The starting design is a 65-residue minibinder that lays a strand and two helices against dephospho-CoA kinase from unclassified Candidatus Hadarchaeia.

Target: MALEIIGIVGLHGSGKSEVAKALSEFDVTSIRMGDIVWEEVKRRGQEINESTVAAVANEFRKREGLGVIAKRCVPLIESRGKGKQAVVVDGIRGIAEVDEFRRSFGDSFHLLAVWASEHTRYSRVASRGRVDDVIELKSFRKKDRRELSWGLGEAFALADFIIVNEGTLDELHNRAVKLFENLVGGKA

Starting binder: REVIVTFSSVEGNEREVVFPSSEHHQAFLAALREALGDSDDLADLMDRNYAFAREYAARHGLEVR

Co-folded model of the target and the binder:
């Protein structure tokens, strides 16, 4: 059985984590790309915060190129994927990372985009009461602009599948499950 | 062998393009990258991508579902 690699791309609040959660009901594991950076911050003995994480991530990219975090994920994906149907990869930020995964995994890599309107995403984020709450629309939009400045839009455009998430969580769950079943069934 | 790619407009119009092989899919992705500019507007990008994929499929005789 060949291992499938499913990269998930989308702006914050689009529903990426809910899609990953729906797929966790199968023989699937997940990897967060940001954890590569967090582990390095910890290895350096630095406090984990937005500033230290950003500094390490920028250093990696300056020294080894925009695809470096994806490159470092490849052996982890292979290791974690042993005996699994698929590995879900969360945290794709740009086209260089997509290119690295397509180079490394070929036809086994699939890019899944999750989209919701700004209004829907903001409503969801504002209603959650999270530890890092985005209180104002201006701050929410600034985070969007930052993610898009990484090249997220270009990566999104190259997706093999798109889920439009403007409805209920049940609808999102069912769409994700059906997509996965077709993916593994369509590869036979 | 076949690669099926799904495209959606912002309005929820969804189509599948059937690529006979990985090589056909890779050629499409290359053409799409040349046609794409940077965008801060994912909705606009989705609609442009949806239109591009349909035009590309028609031009290359690819099946659209």
């Amino acid at each position: 059985m060949a291992l499938e690699i499913i990269g998930i791309v989308g702006l914050h609040g689009s529903g990426k984590s809910e899609v990953a959660k729906a797929l966790s009901e199968f023989d699937v594991t997940s990897i967060r790309m940001g954890d590569i950076v967090w582990e390095e911050v910890k290895r350096r003995g630095q406090e984990i915060n937005e500033s230290t994480v950003a500094a390490v991530a920028n250093e990696f990219r300056k020294r080894e190129g925009l695809g470096v975090i994806a490159k470092r994920c490849v052996p982890l994906i292979e290791s974690r994927g042993k005996g699994k149907q698929a590995v879900v990869v969360d945290g794709i930020r740009g086209i260089a990372e997509v290119d690295e995964f397509r180079r490394s995994f070929g036809d086994s890599f699939h890019l899944l985009a999750v989209w919701a309107s700004e209004h829907t995403r903001y409503s969801r984020v504002a209603s959650r009461g999270r530890v890092d709450d985005v209180i104002e629309l201006k701050s929410f939009r600034k985070k969007d602009r930052r993610e898009l400045s990484w090249g997220l839009g270009e990566a999104f455009a190259l997706a093999d599948f798109i889920i439009v998430n403007e409805g209920t969580l049940d609808e999102l769950h069912n769409r994700a499950v059906k997509l996965f079943e077709n993916l593994v069934g369509g590869k036979a | 062998r076949e690669v099926i790619v799904t495209f959606s407009s912002v309005e929820g119009n969804e189509r599948e393009v059937v690529f006979p092989s990985s090589e056909h899919h890779q050629a499409f992705l290359a053409a799409l990258r040349e046609a794409l500019g940077d965008s801060d507007d994912l909705a606009d990008l989705m609609d442009r991508n949806y239109a591009f994929a349909r035009e590309y499929a028609a031009r290359h005789g690819l099946e659209v579902r």

Binder positions run to 65; higher numbers belong to the target, as does L11. On the binder's first strand, T6 pairs backbone to backbone with D160. From the first helix, H25 hydrogen-bonds to D160, L32 rests on L158 and R33 forms a salt bridge with D99. The second helix sets L42 and M46 against the target's aromatic W115 and F156.

Nothing here was assayed: all structures and effects on binding are a model's predictions. Each round modifies the parent, the best design so far.

## Round 1

Q: What do V5F in the first strand and L42I in the second helix do?

A: The pair underperforms the parent in silico. F5 adds A159 to its D160 contact, while I42 keeps leucine's partners and adds G153. Nothing is visibly lost, so the contacts leave the decline unexplained.

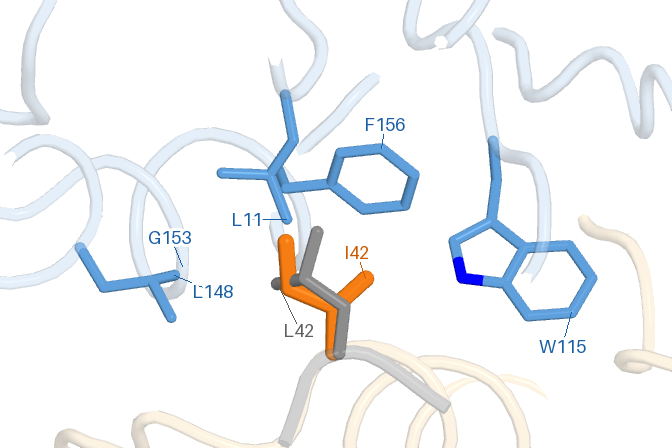
L42I beside target L11, W115, L148, G153 and F156, with the old side chain gray, the new one orange and target residues blue. Throughout, dashed lines are the polar contacts of just the one model drawn; the text follows the consensus of the predictions, so the two can differ.

## Round 2

Q: How do the loop replacements V10N and D38E fare?

A: They underperform by a wide margin in silico. Polar N10 only grazes W115, where valine sat snugly, and H25 loses its hydrogen bond to D160. These losses may outweigh any relief from E38 no longer sitting near the like-charged E154.

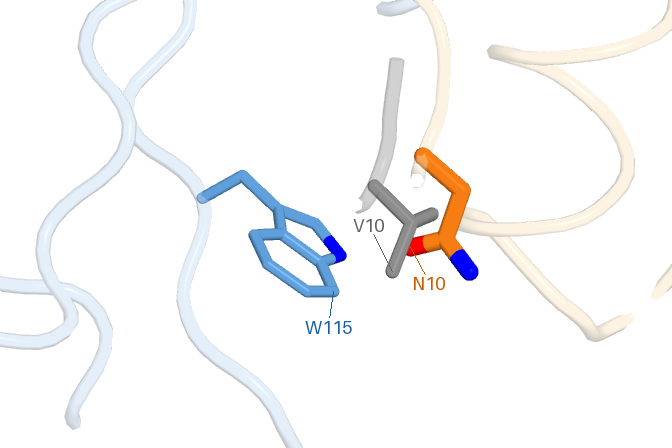
V10N beside target W115.

## Round 3

Q: What about V5A with L32F in the first helix?

A: The result is a tie in silico, so the parent stays. A5 still meets D160, and F32 trades L158 for A157. R33 gains a salt bridge to E154 while L42 leaves W115, so gains and losses may cancel.

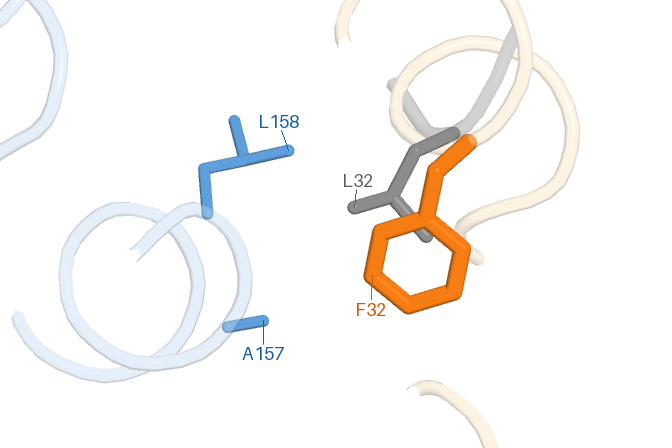
L32F beside target A157 and L158.

## Round 4

Q: What follows from L32M and A43I, one in each helix?

A: In silico, this variant underperforms badly. M32 retains L158, and I43, like alanine, hardly reaches W115, so contacts offer little explanation. A bulky, β-branched residue at 43 might strain the helix.

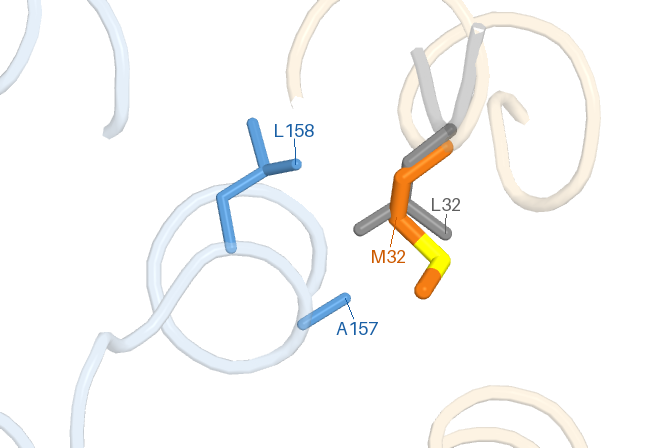
L32M beside target A157 and L158.

## Round 5

Q: How does the binder respond to S22D and M46F?

A: It underperforms severely in silico, and the model cannot place it reliably. In the parent, S22 skims D107 and M46 lies against W115 and F156. Aspartate could repel D107, or a rigid ring could fit worse than flexible methionine.

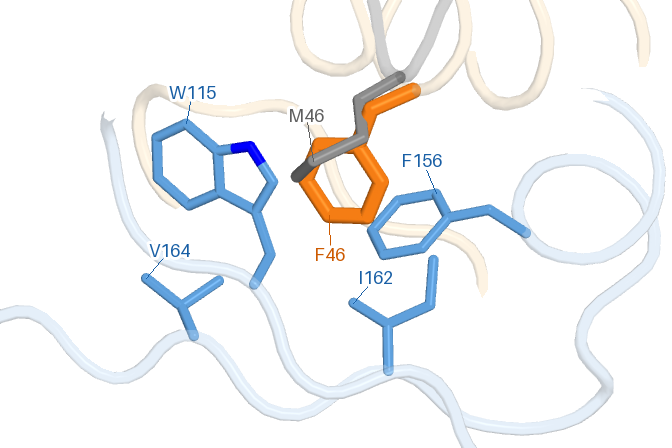
M46F with target W115, F156, I162 and V164.

## Round 6

Q: What happens with V5K and L42V?

A: Together they underperform in silico. K5 gains a salt bridge to D160 and a hydrogen bond to H110, but the shorter V42 loses target L11 and L148, and R33 leaves I95. The new polar bonds apparently cannot repay the lost hydrophobic contact.

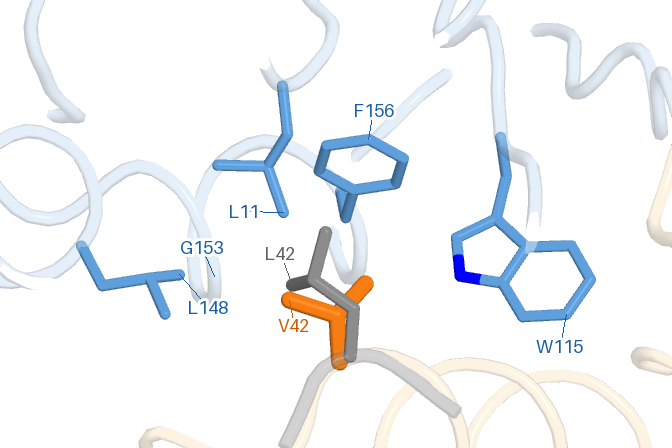
L42V beside target L11, W115, L148, G153 and F156.

## Round 7

Q: Where do D38L and A43N leave the design?

A: It underperforms the parent heavily in silico. L38 removes the like charge near E154 but scarcely touches that residue. N43 hydrogen-bonds to W115, yet L42 loses L148, suggesting that the helix sits less well.

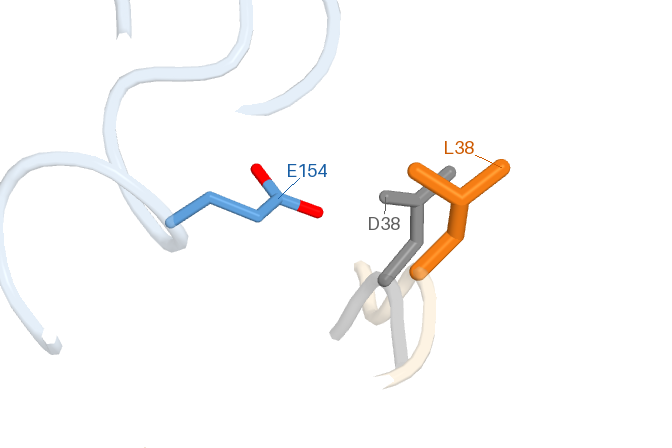
D38L beside target E154.

## Round 8

Q: What comes of two glutamates, S8E and L42E?

A: The variant underperforms sharply in silico, with no dependable binding position. S8 formerly touched I162, and L42 nestled among target L11, W115, L148 and F156. Burying a charge in either nonpolar setting is likely costly.

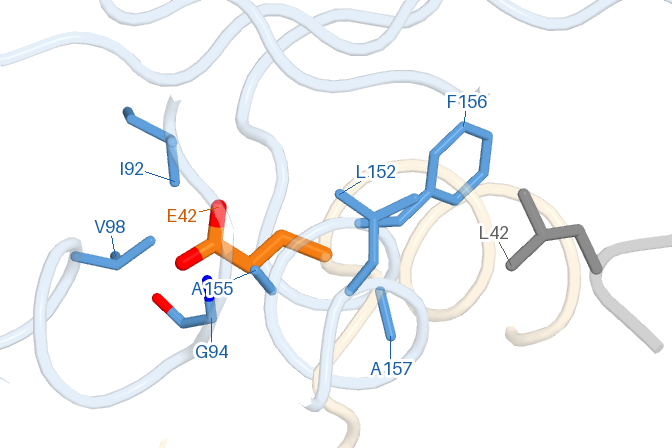
L42E laid onto the parent's pose, with target I92, G94, V98, L152, A155, F156 and A157.

## Round 9

Q: How do V5I and M46Q compare with the parent?

A: They underperform greatly in silico, and the binder's placement becomes uncertain. Isoleucine is a mild change beside D160, whereas glutamine brings a polar amide to methionine's place against W115 and F156. That makes M46Q the likelier cause, though it is not isolated.

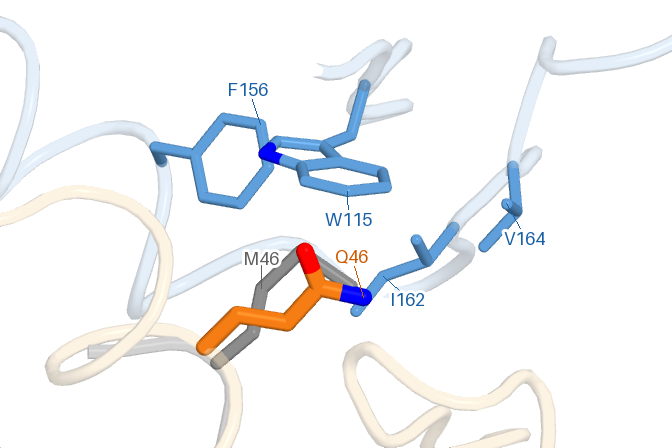
M46Q laid onto the parent's pose, with target W115, F156, I162 and V164.

## Round 10

Q: What is the effect of R33K and A43S?

A: The design holds level in silico, and neither is kept. K33 preserves the D99 salt bridge while exchanging I95 for L158. S43 stays small and only brushes W115.

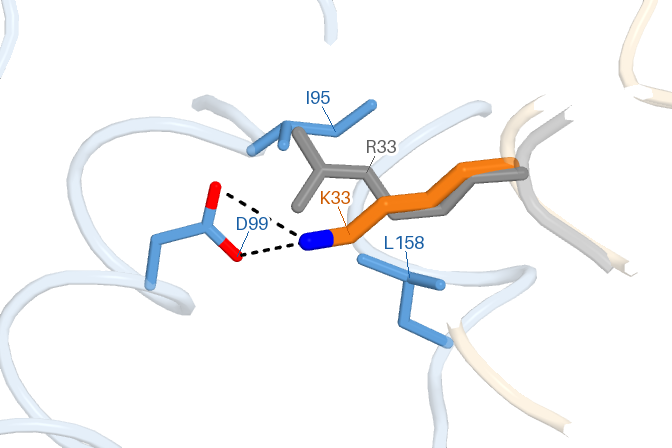
R33K beside target I95, D99 and L158.

## Round 11

Q: What do L29Y and R33Y do in the first helix?

A: A large underperformance follows in silico, with no trustworthy placement. L29 previously leaned on R102, and R33 met I95 and D99. Tyrosine cannot supply that salt bridge, and two rings a turn apart may crowd the interface.

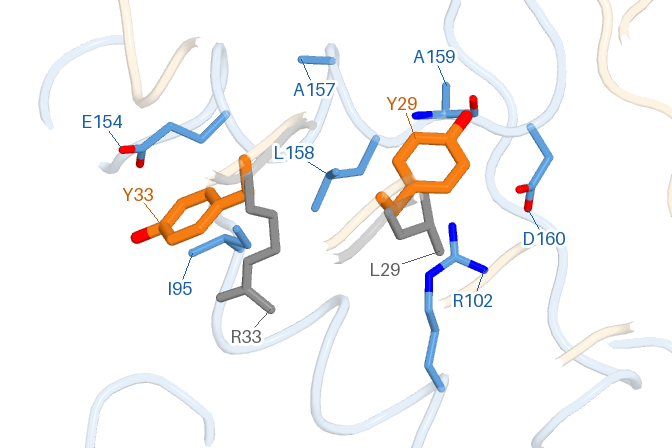
R33Y and L29Y laid onto the parent's pose, with target I95, R102, E154, A157, L158, A159 and D160.

## Round 12

Q: How do L29R and A43G fare?

A: They outperform the parent in silico, and both carry forward. R29 still leans on R102, now with a like charge, and G43 remains marginal to W115. The unfavorable D38–E154 pairing disappears, but so do the S8–I162 and L42–W115 contacts. The gain has no clear explanation in these changes.

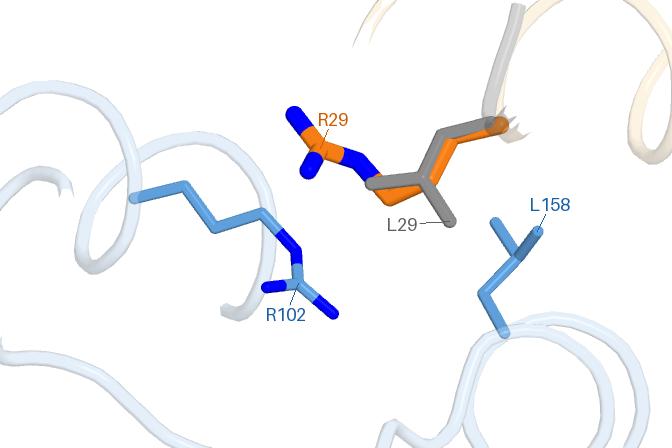
L29R beside target R102 and L158.

## Round 13

Q: What about F7V in the first strand and S39Y in a loop?

A: In silico, the variant outperforms its parent and replaces it. V7, like phenylalanine, makes little contact with I162. Serine at 39 had no lasting partner, but Y39 lies against G153 and E154, hydrogen-bonding to G153's backbone and to E154. Tyrosine's reach and hydroxyl plausibly explain the gain, though F7V may contribute.

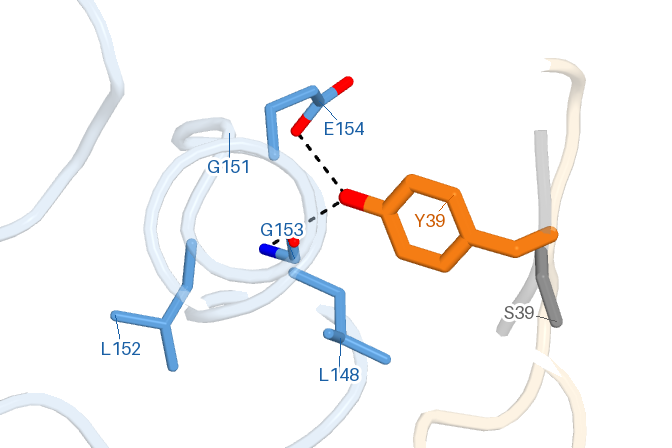
S39Y with target L148, G151, L152, G153 and E154.

## Round 14

Q: What follows from T6D and Y39S?

A: This combination underperforms by far in silico. D6 keeps the D160 pairing and F161 contact, but swaps a hydrogen bond to I162's backbone for a salt bridge with R175. S39 loses all of tyrosine's contacts, while L36 leaves E154 and L45 leaves A157. This supports a role for Y39 without clearing T6D.

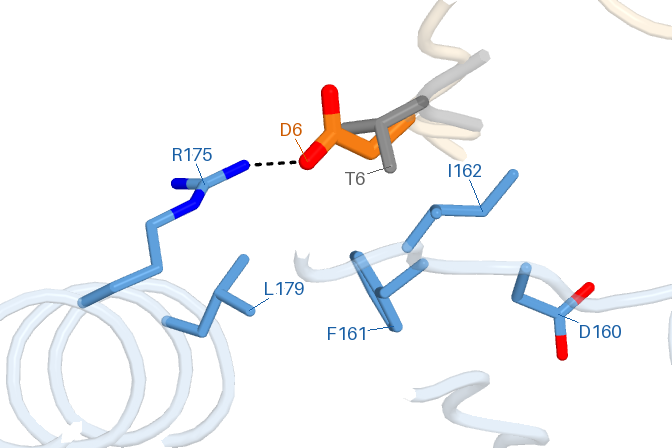
T6D with target D160, F161, I162, R175 and L179.

## Round 15

Q: What do V5I and R29K do?

A: They roughly match the parent in silico and are not kept. I5 meets D160 as valine did. K29, still near R102, gains a D160 salt bridge and touches L158, hydrogen-bonding to its backbone, but L32 loses L158. The tolerance of V5I here points further toward M46Q in round 9.

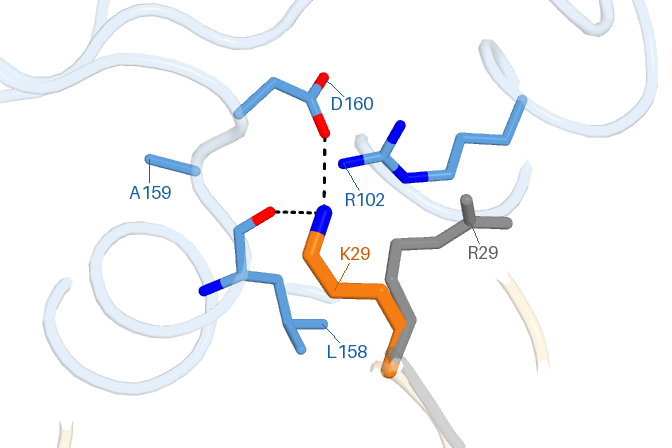
R29K with target R102, L158, A159 and D160.

## Round 16

Q: How does the design take L32V and L42E?

A: It underperforms drastically in silico, leaving no credible bound arrangement. Valine may fall short of L158, which L32 reached, and glutamate puts a charge where leucine met target L11, L148 and F156. The similar result in round 8 casts suspicion on L42E.

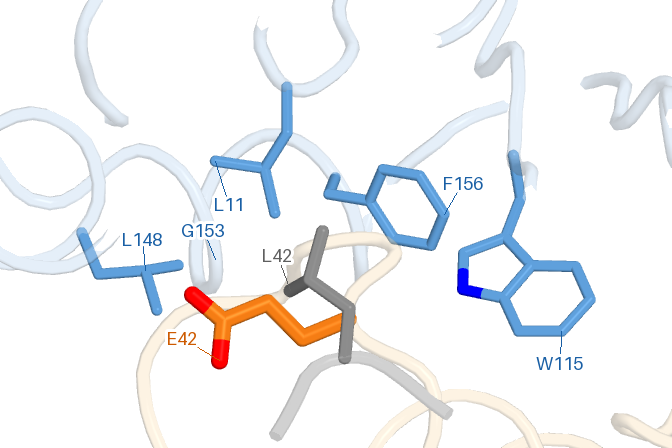
L42E laid onto the parent's pose, with target L11, W115, L148, G153 and F156.

## Round 17

Q: What happens with S9T in the first strand and R33K?

A: Little changes in silico, and the parent stands. T9, like serine, only skims V164. K33 reproduces arginine's contacts with I95, L158 and D99, suggesting that either long, positive side chain serves.

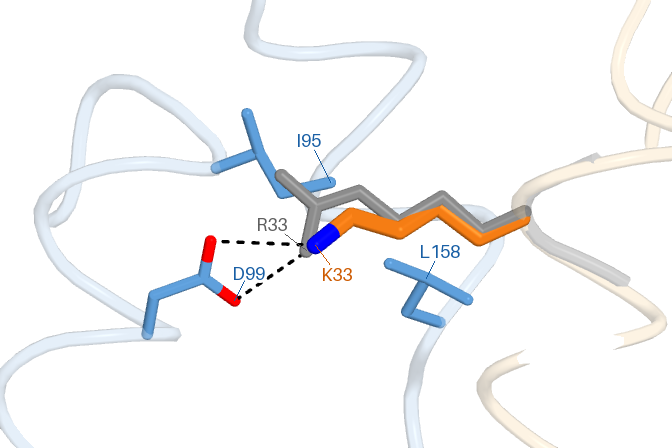
R33K beside target I95, D99 and L158.

## What the target wants

The best design is the one from round 13, carrying F7V, L29R, S39Y and A43G. It far outperforms the start in silico, with a confidently predicted interface.

Final binder: REVIVTVSSVEGNEREVVFPSSEHHQAFRAALREALGDYDDLGDLMDRNYAFAREYAARHGLEVR

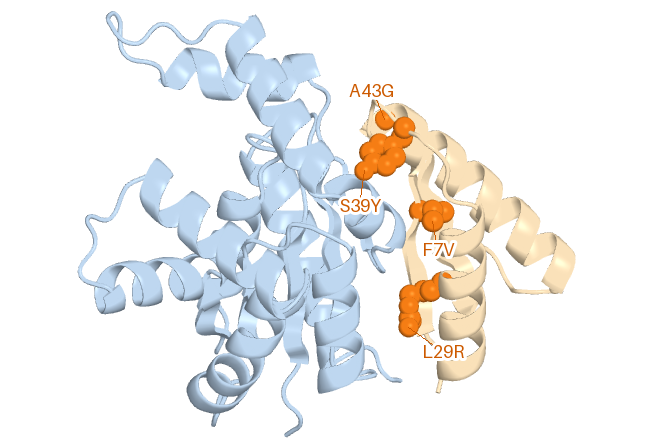
The final complex, with the target pale blue, the binder pale orange and side chains that differ from the start as orange spheres.

Since replacements came in pairs, preferences at single positions are inferences. The predictions favor a hydrophobic anchor: L42 against target L11, L148 and F156, with M46 and V10 against W115. Around it, they favor T6 along the target's D160–I162 strand, H25 bonded to D160, E14 paired with R175, and tyrosine at 39 reaching G153 and E154. Arginine or lysine suits 33, opposite D99, and also 29. Position 32 takes leucine or phenylalanine, while 43 does best small.

The predictions disfavor charged or β-branched residues at 42, glutamine or phenylalanine at 46, larger side chains at 43, and paired tyrosines at 29 and 33. Added salt bridges bring no predicted gain in these variants when existing contacts are lost alongside them.